Nanobody design against a bacterial cupin domain protein

A tryptophan on a beta strand was the most distinctive residue of this site, on a bacterial cupin domain-containing protein. Aliphatic residues flanked it, and a loop and the histidine-bearing N-terminal segment lay nearby.

Target sequence: MSHGHVSADWYDQDRDEWVLLVEGGARLSLEGEGEIVLGPGDHLLIPAHVRHRVTWTDPARRTIWLAIHFD

Starting nanobody: QVQLQESGGGLVQPGGSLRLSCAASGLTDGDLIWSWYRQAPGKERELVATTDVRSGKIQYADSVKGRFTISRDNAKNTVSLQMNSLKPEDTAVYYCNLHIISGVVQEYYWGQGTQVTVSS

Predicted starting complex, target first:
Amino acid sequence: MSHGHVSADWYDQDRDEWVLLVEGGARLSLEGEGEIVLGPGDHLLIPAHVRHRVTWTDPARRTIWLAIHFD
Amino acid sequence: QVQLQESGGGLVQPGGSLRLSCAASGLTDGDLIWSWYRQAPGKERELVATTDVRSGKIQYADSVKGRFTISRDNAKNTVSLQMNSLKPEDTAVYYCNLHIISGVVQEYYWGQGTQVTVSS
């Protein structure tokens, strides 16, 4: 299964990000922590400048999540 | 409810061309990133091309650069993939993916897939 990037580019951002997976499924790769699997109701705080990327979303259904950035 | 419908697949000889289309219905406001993926038998689904509507950025997998062109029709909520100089290794099911960003809400949708077969 593949996901949304043509390349292996990582997101690196200035703000903390809180994510909550609402529906579907996803896998995130965080630099230094490996791959994290998210299902409905799972959440994660991604600190500023922790590089990350979405590596997979469930192909059988839609995936919905919330991504809130804050200082 | 957002739905994606792909079309344009088929059987073609090596060196031939096909044009795939993916139409979205049920869209709400948001920034759109359209992608085409493909999955050959026994392999993982791989990204082929992507276009970010807001930024205008377009990316292609190295294996298709110069042969495939992604384009969009924002008025019709459609993305297309023009595939030229097709090779047997392009044989796969091609899937449309739409990533919608609406403020804090992010959504990902997949189409049902359309078969492309490149064979003599």

All structures and binding effects described here came from computational prediction, and none was measured in a laboratory. Numbering is sequential along each chain, with no antibody scheme applied. Each trial mutated the best binder so far, called the template.

At the start, the binder's CDR3 loop ran alongside the target strand, its Val104, Gln106 and Tyr108 forming backbone hydrogen bonds with target Ala67, Trp65 and Thr63.

Trial 1 changed threonine 50 to valine, glutamine 59 to isoleucine, valine 104 to isoleucine and glutamate 107 to threonine. The first two had touched target Val6, the others Ile68 and Ile64 respectively. Predicted affinity worsened greatly. No reliable pose emerged, and no single mutation could be blamed.

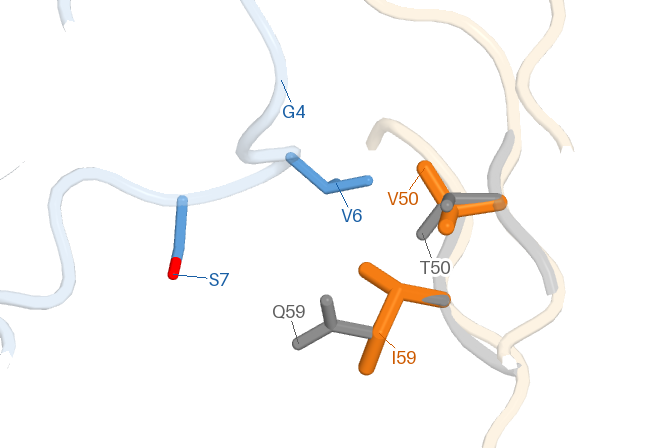
Glutamine 59 to isoleucine and threonine 50 to valine, overlaid on the earlier pose near target Val6, with old side chains gray, new ones orange and target residues blue. Here and below, any dashes link polar atoms that lie close in one sampled model; a bond that most other predictions lack is treated as absent in the text.

Trial 2 changed glutamine 106 to leucine. The glutamine had rested against target Trp65, with a hydrogen bond beyond the backbone pairing. The prediction classed this mutant as affinity-reducing. Leucine kept the pairing and packing but lost that extra bond, and binder Gln59 left target Val6 as the pose shifted. A polar side chain may have suited this position better.

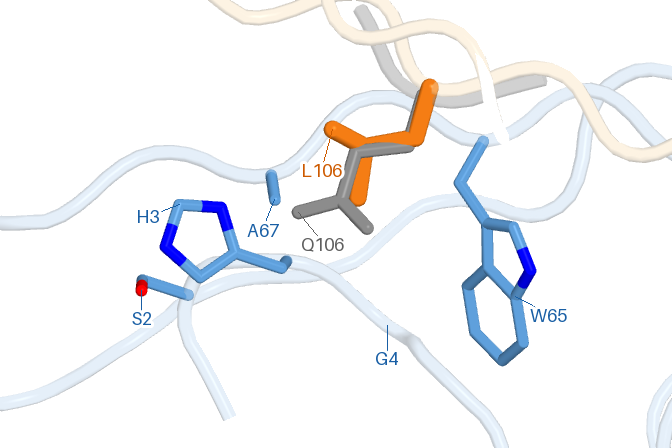
Glutamine 106 to leucine, with target His3, Trp65 and Ala67.

Trial 3 changed valine 104 to isoleucine, valine 105 to phenylalanine, glutamate 107 to serine and tyrosine 108 to serine. Together they had covered target Thr57 and the strand from Thr63 to Ile68. Per the model, binding moved sharply downward. The binder could not be placed confidently, perhaps because so much of the pairing segment changed at once.

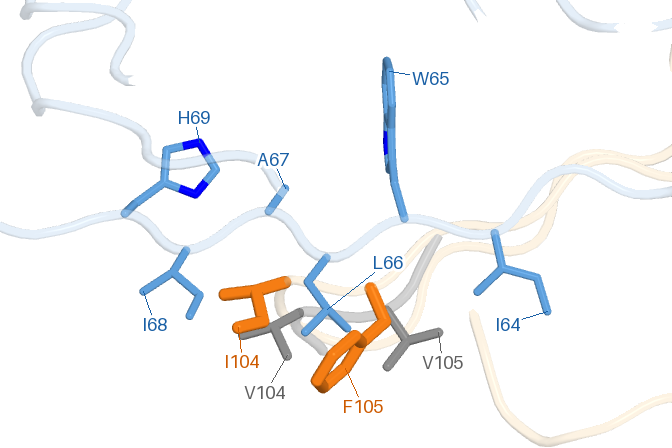
Valine 104 to isoleucine and valine 105 to phenylalanine, overlaid on the earlier pose beside target Leu66 and Ile68.

Trial 4 changed tyrosine 108 to leucine, replacing a ring that lay against target Thr57, Thr63 and Trp65. This was a predicted winner for binding, and it became the template. Leucine kept the backbone bond and touched target Gly4 and Trp65. In the shifted pose, binder Tyr37 gained a hydrogen bond to the target's Val6 backbone, while binder Gln59 lost its Val6 contact and Gln106 its extra bond. The smaller side chain probably let the target's N-terminal segment settle closer.

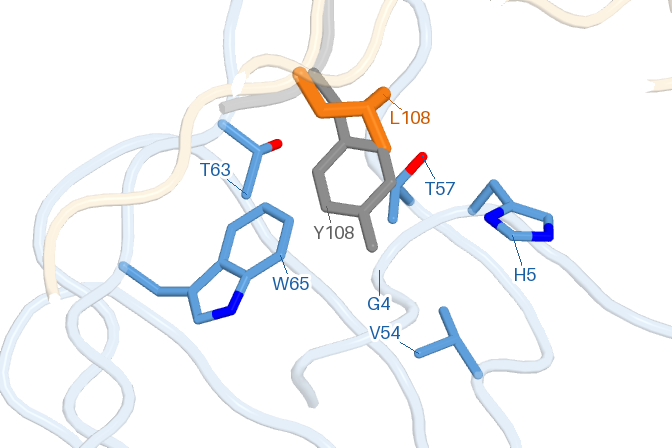
Tyrosine 108 to leucine, with target Gly4, Thr57, Thr63 and Trp65.

Trial 5 changed isoleucine 101 to arginine, at a CDR3 position that only grazed target Ser2. For this variant, predicted affinity rose, and the arginine was carried forward. It too only grazed Ser2, so the contacts did not explain the gain.

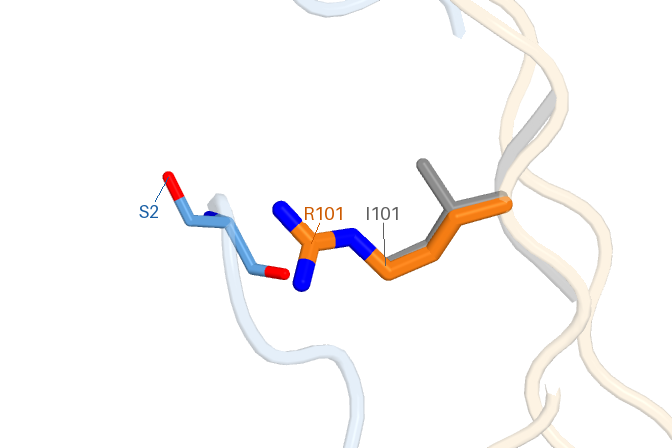
Isoleucine 101 to arginine, near target Ser2.

Trial 6 changed isoleucine 33 to aspartate, histidine 99 to methionine, glutamate 107 to asparagine and leucine 108 to isoleucine. Binder His99 had touched target His3 and Trp65 and hydrogen-bonded to the Gly4 backbone, and Leu108 had met target Gly4, Thr57 and Trp65. The other two had made only glancing contact. Computed affinity worsened greatly. The pose shifted, and positions 99 and 108 both lost target Trp65 and met His5. Poorer packing around the tryptophan was a plausible cause, though no mutation was isolated.

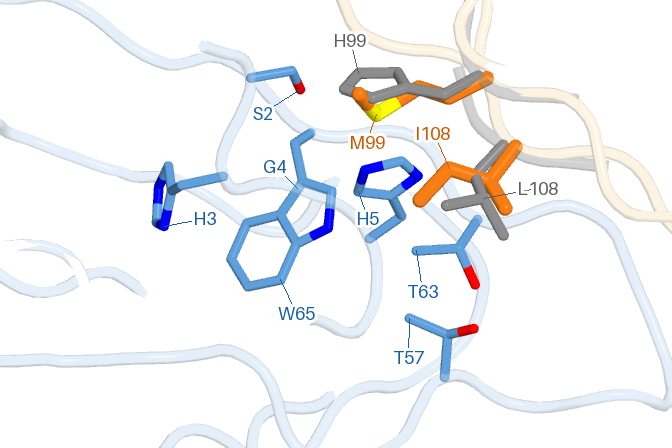
Leucine 108 to isoleucine and histidine 99 to methionine, with target Gly4, His5 and Trp65.

Trial 7 changed valine 104 to aspartate, where the binder paired with target Ala67 and leaned on Ile68. The mutant was predicted to be affinity-reducing. Both contacts survived, and binder Glu107 gained packing against target Ile64. The likely cost was holding a charge against the hydrophobic Ile68.

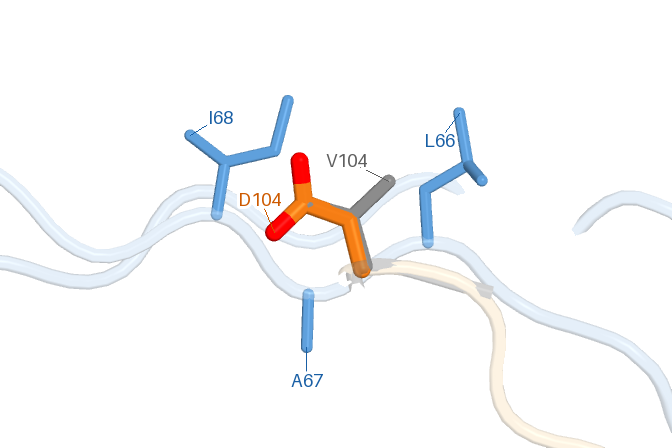
Valine 104 to aspartate, with target Leu66, Ala67 and Ile68.

Trial 8 changed serine 35 to tyrosine, threonine 50 to alanine, glutamine 106 to glycine and glutamate 107 to glycine. The first two had brushed target His5, the glutamine had paired with Trp65, and the glutamate had skimmed the strand. Modelled binding moved far downward, with no dependable pose. Adjacent glycines may have made CDR3 too flexible to pair, although the other mutations could have contributed.

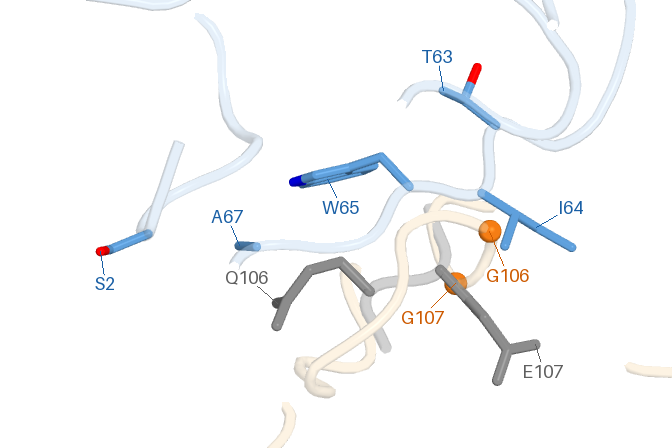
Glutamine 106 to glycine and glutamate 107 to glycine, overlaid on the earlier pose beside target Ile64 and Trp65.

Trial 9 changed aspartate 29 to asparagine, at a CDR1 position with no lasting target contact. The prediction was about neutral for binding, and the template stood. Asparagine found no steady partner either, which probably explained the indifference.

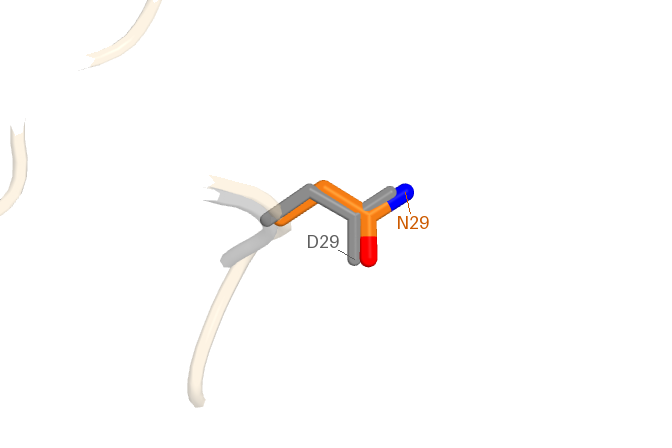
Aspartate 29 to asparagine, with no target residue near enough to draw.

Trial 10 changed valine 104 to lysine, valine 105 to histidine, leucine 108 to valine and tyrosine 109 to glutamate. Their target partners had included Ile68, Leu66, Trp65 and Arg62 respectively. Expected affinity fell steeply. The binder adopted a different pose, with its Val108 on target Arg27 and the other three lacking steady contacts. Losing hydrophobic side chains along the strand may have undone the pairing.

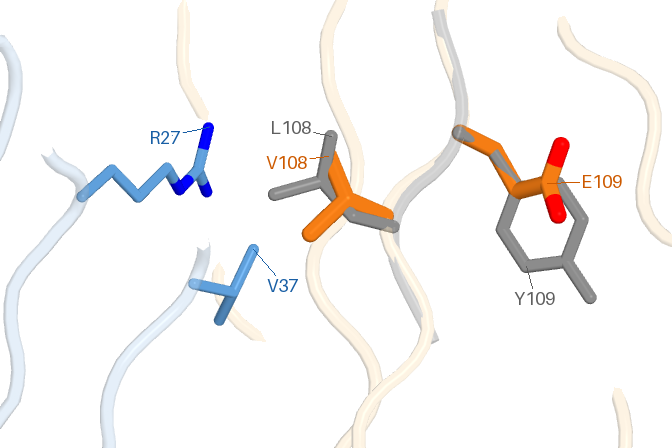
Leucine 108 to valine and tyrosine 109 to glutamate near target Arg27 and Val37, with the old binder overlaid on the new pose.

Trial 11 changed arginine 101 to isoleucine, valine 104 to leucine, glutamate 107 to aspartate and leucine 108 to tyrosine. The valine had met target Ile68 and the leucine Gly4, Thr57 and Trp65, while the others made marginal contact. Predicted affinity worsened greatly, and no trustworthy pose remained. Reversing both earlier gains probably hurt, but could not be separated from the other mutations.

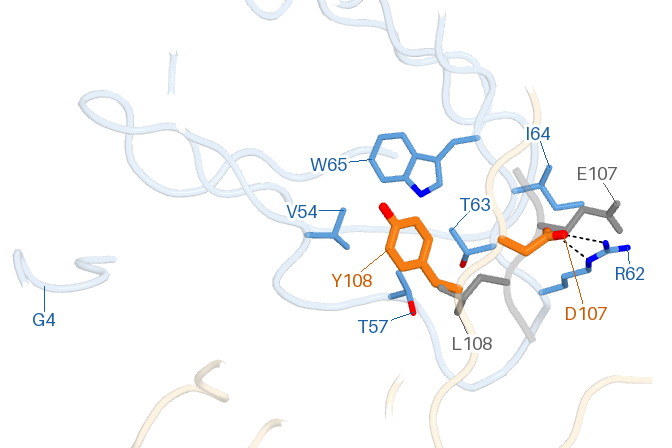
Leucine 108 to tyrosine and glutamate 107 to aspartate, with target Thr63, Ile64 and Trp65.

Trial 12 changed leucine 108 to phenylalanine, amid target Gly4, Thr57 and Trp65. The model classed the mutant as strongly affinity-reducing. The ring took up the original tyrosine's contacts, the pose shifted, and binder His99 lost target His3, Gly4 and Trp65. This suggested again that an aromatic ring here crowded out the target's N-terminal segment.

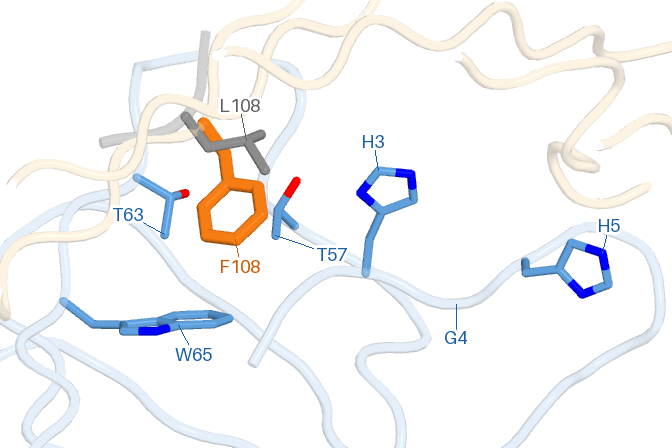
Leucine 108 to phenylalanine, with target Gly4, Thr57, Thr63 and Trp65.

Trial 13 changed glutamine 106 to methionine, opposite its pairing partner, target Trp65. Per the model, binding moved sharply downward. Methionine kept Trp65 and also reached target His3 and Gly4, but binder His99 and Leu108 both lost their packing against the tryptophan. The new contacts, here and elsewhere, apparently displaced more valuable ones.

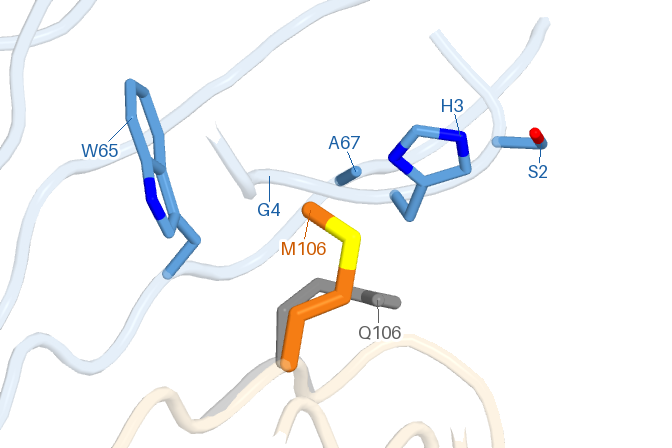
Glutamine 106 to methionine, with target His3, Gly4 and Trp65.

Trial 14 changed glutamate 107 to glycine, removing a side chain that only skimmed target Thr63, Ile64 and Trp65. This was a predicted loser for binding by a wide margin, with no reliable pose. Glycine favors strands poorly, so the glutamate probably mattered more for backbone shape than for direct contact.

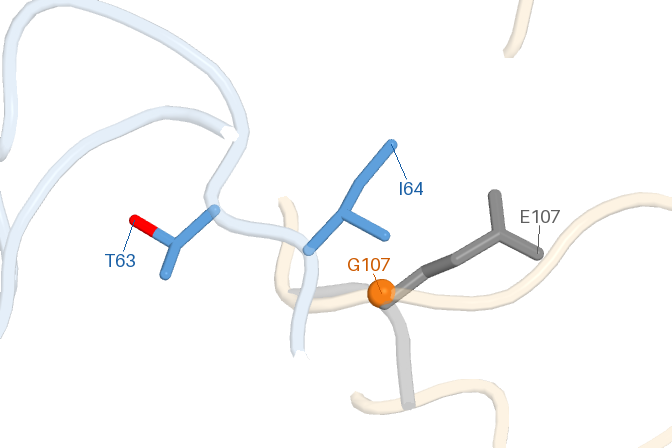
Glutamate 107 to glycine, overlaid on the earlier pose beside target Thr63 and Ile64.

Trial 15 changed glycine 30 to serine, aspartate 31 to asparagine, valine 105 to isoleucine and glutamine 106 to histidine. The CDR1 pair had lacked steady contacts, and the others had lain against target Leu66 and Trp65. Predicted affinity rose, and all four mutations entered the template. Their partners were unchanged, but binder Ile33 and Leu47 gained packing against target His3 and His5 respectively. Isoleucine may have covered Leu66 better, and histidine may have offered Trp65 a flat yet polar neighbor, but neither was tested alone.

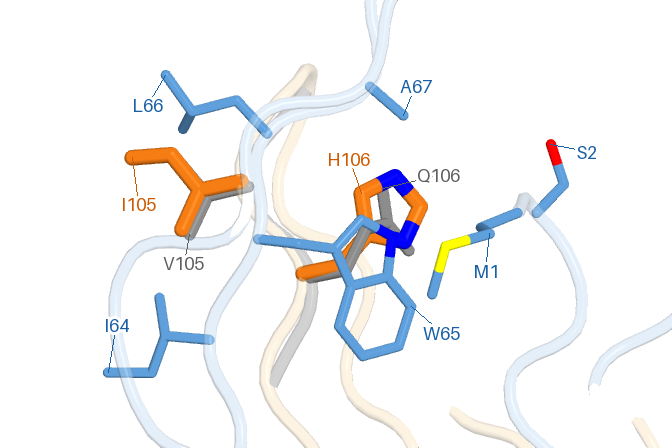
Glutamine 106 to histidine and valine 105 to isoleucine, with target Trp65 and Leu66.

Trial 16 changed aspartate 52 to leucine, histidine 99 to isoleucine, leucine 108 to phenylalanine and tyrosine 109 to phenylalanine. The aspartate had grazed target His3, the histidine and leucine had shared Gly4 and Trp65, and the tyrosine had met Arg62. Computed affinity worsened greatly, leaving the pose uncertain. Phenylalanine at 108 had been damaging alone and could have sufficed.

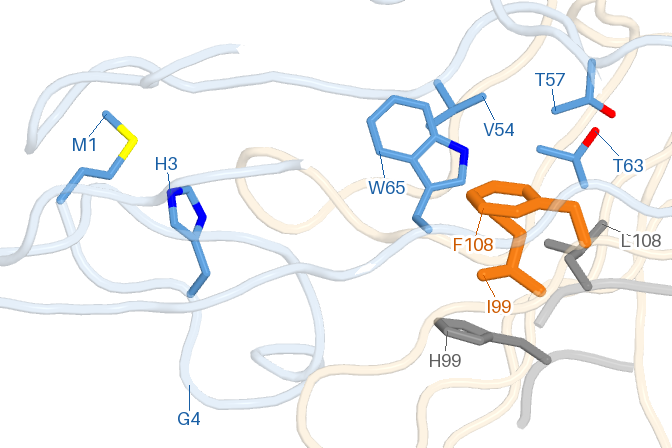
Leucine 108 to phenylalanine and histidine 99 to isoleucine, with target His3, Gly4 and Trp65.

The best design came from trial 15. It had a confidently modelled interface and was predicted to bind far better than the start, from which it differed by Ser30, Asn31, Arg101, Ile105, His106 and Leu108.

Final sequence: QVQLQESGGGLVQPGGSLRLSCAASGLTDSNLIWSWYRQAPGKERELVATTDVRSGKIQYADSVKGRFTISRDNAKNTVSLQMNSLKPEDTAVYYCNLHIRSGVIHELYWGQGTQVTVSS

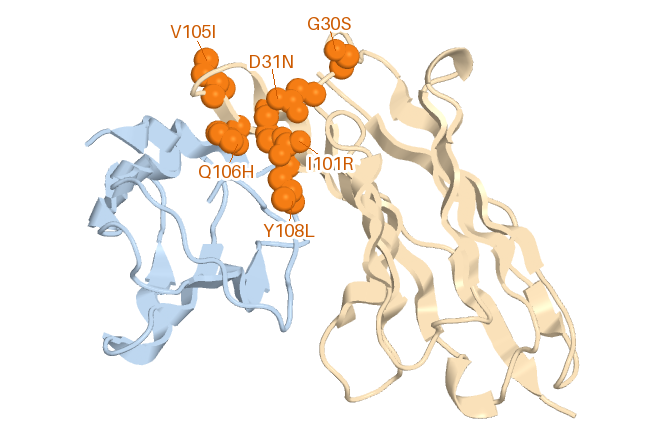
The final complex, with the target pale blue, the binder pale orange and side chains that differ from the start as orange spheres.

The predictions favored a CDR3 that paired with the target strand through the backbone of binder positions 104, 106 and 108. They preferred aliphatic side chains at 104 and 105 against target Ile68 and Leu66, polar histidine or glutamine at 106, and glutamate retained at 107. Binder Leu108 and His99 bridged target Trp65 and the N-terminal segment, which binder Tyr37 also held. Binder Tyr109 and Trp110 met the target loop from Thr57 to Arg62, and arginine at 101 helped for no evident reason. The predictions disfavored aspartate at 104, leucine or methionine at 106, glycine at 107 and an aromatic ring at 108.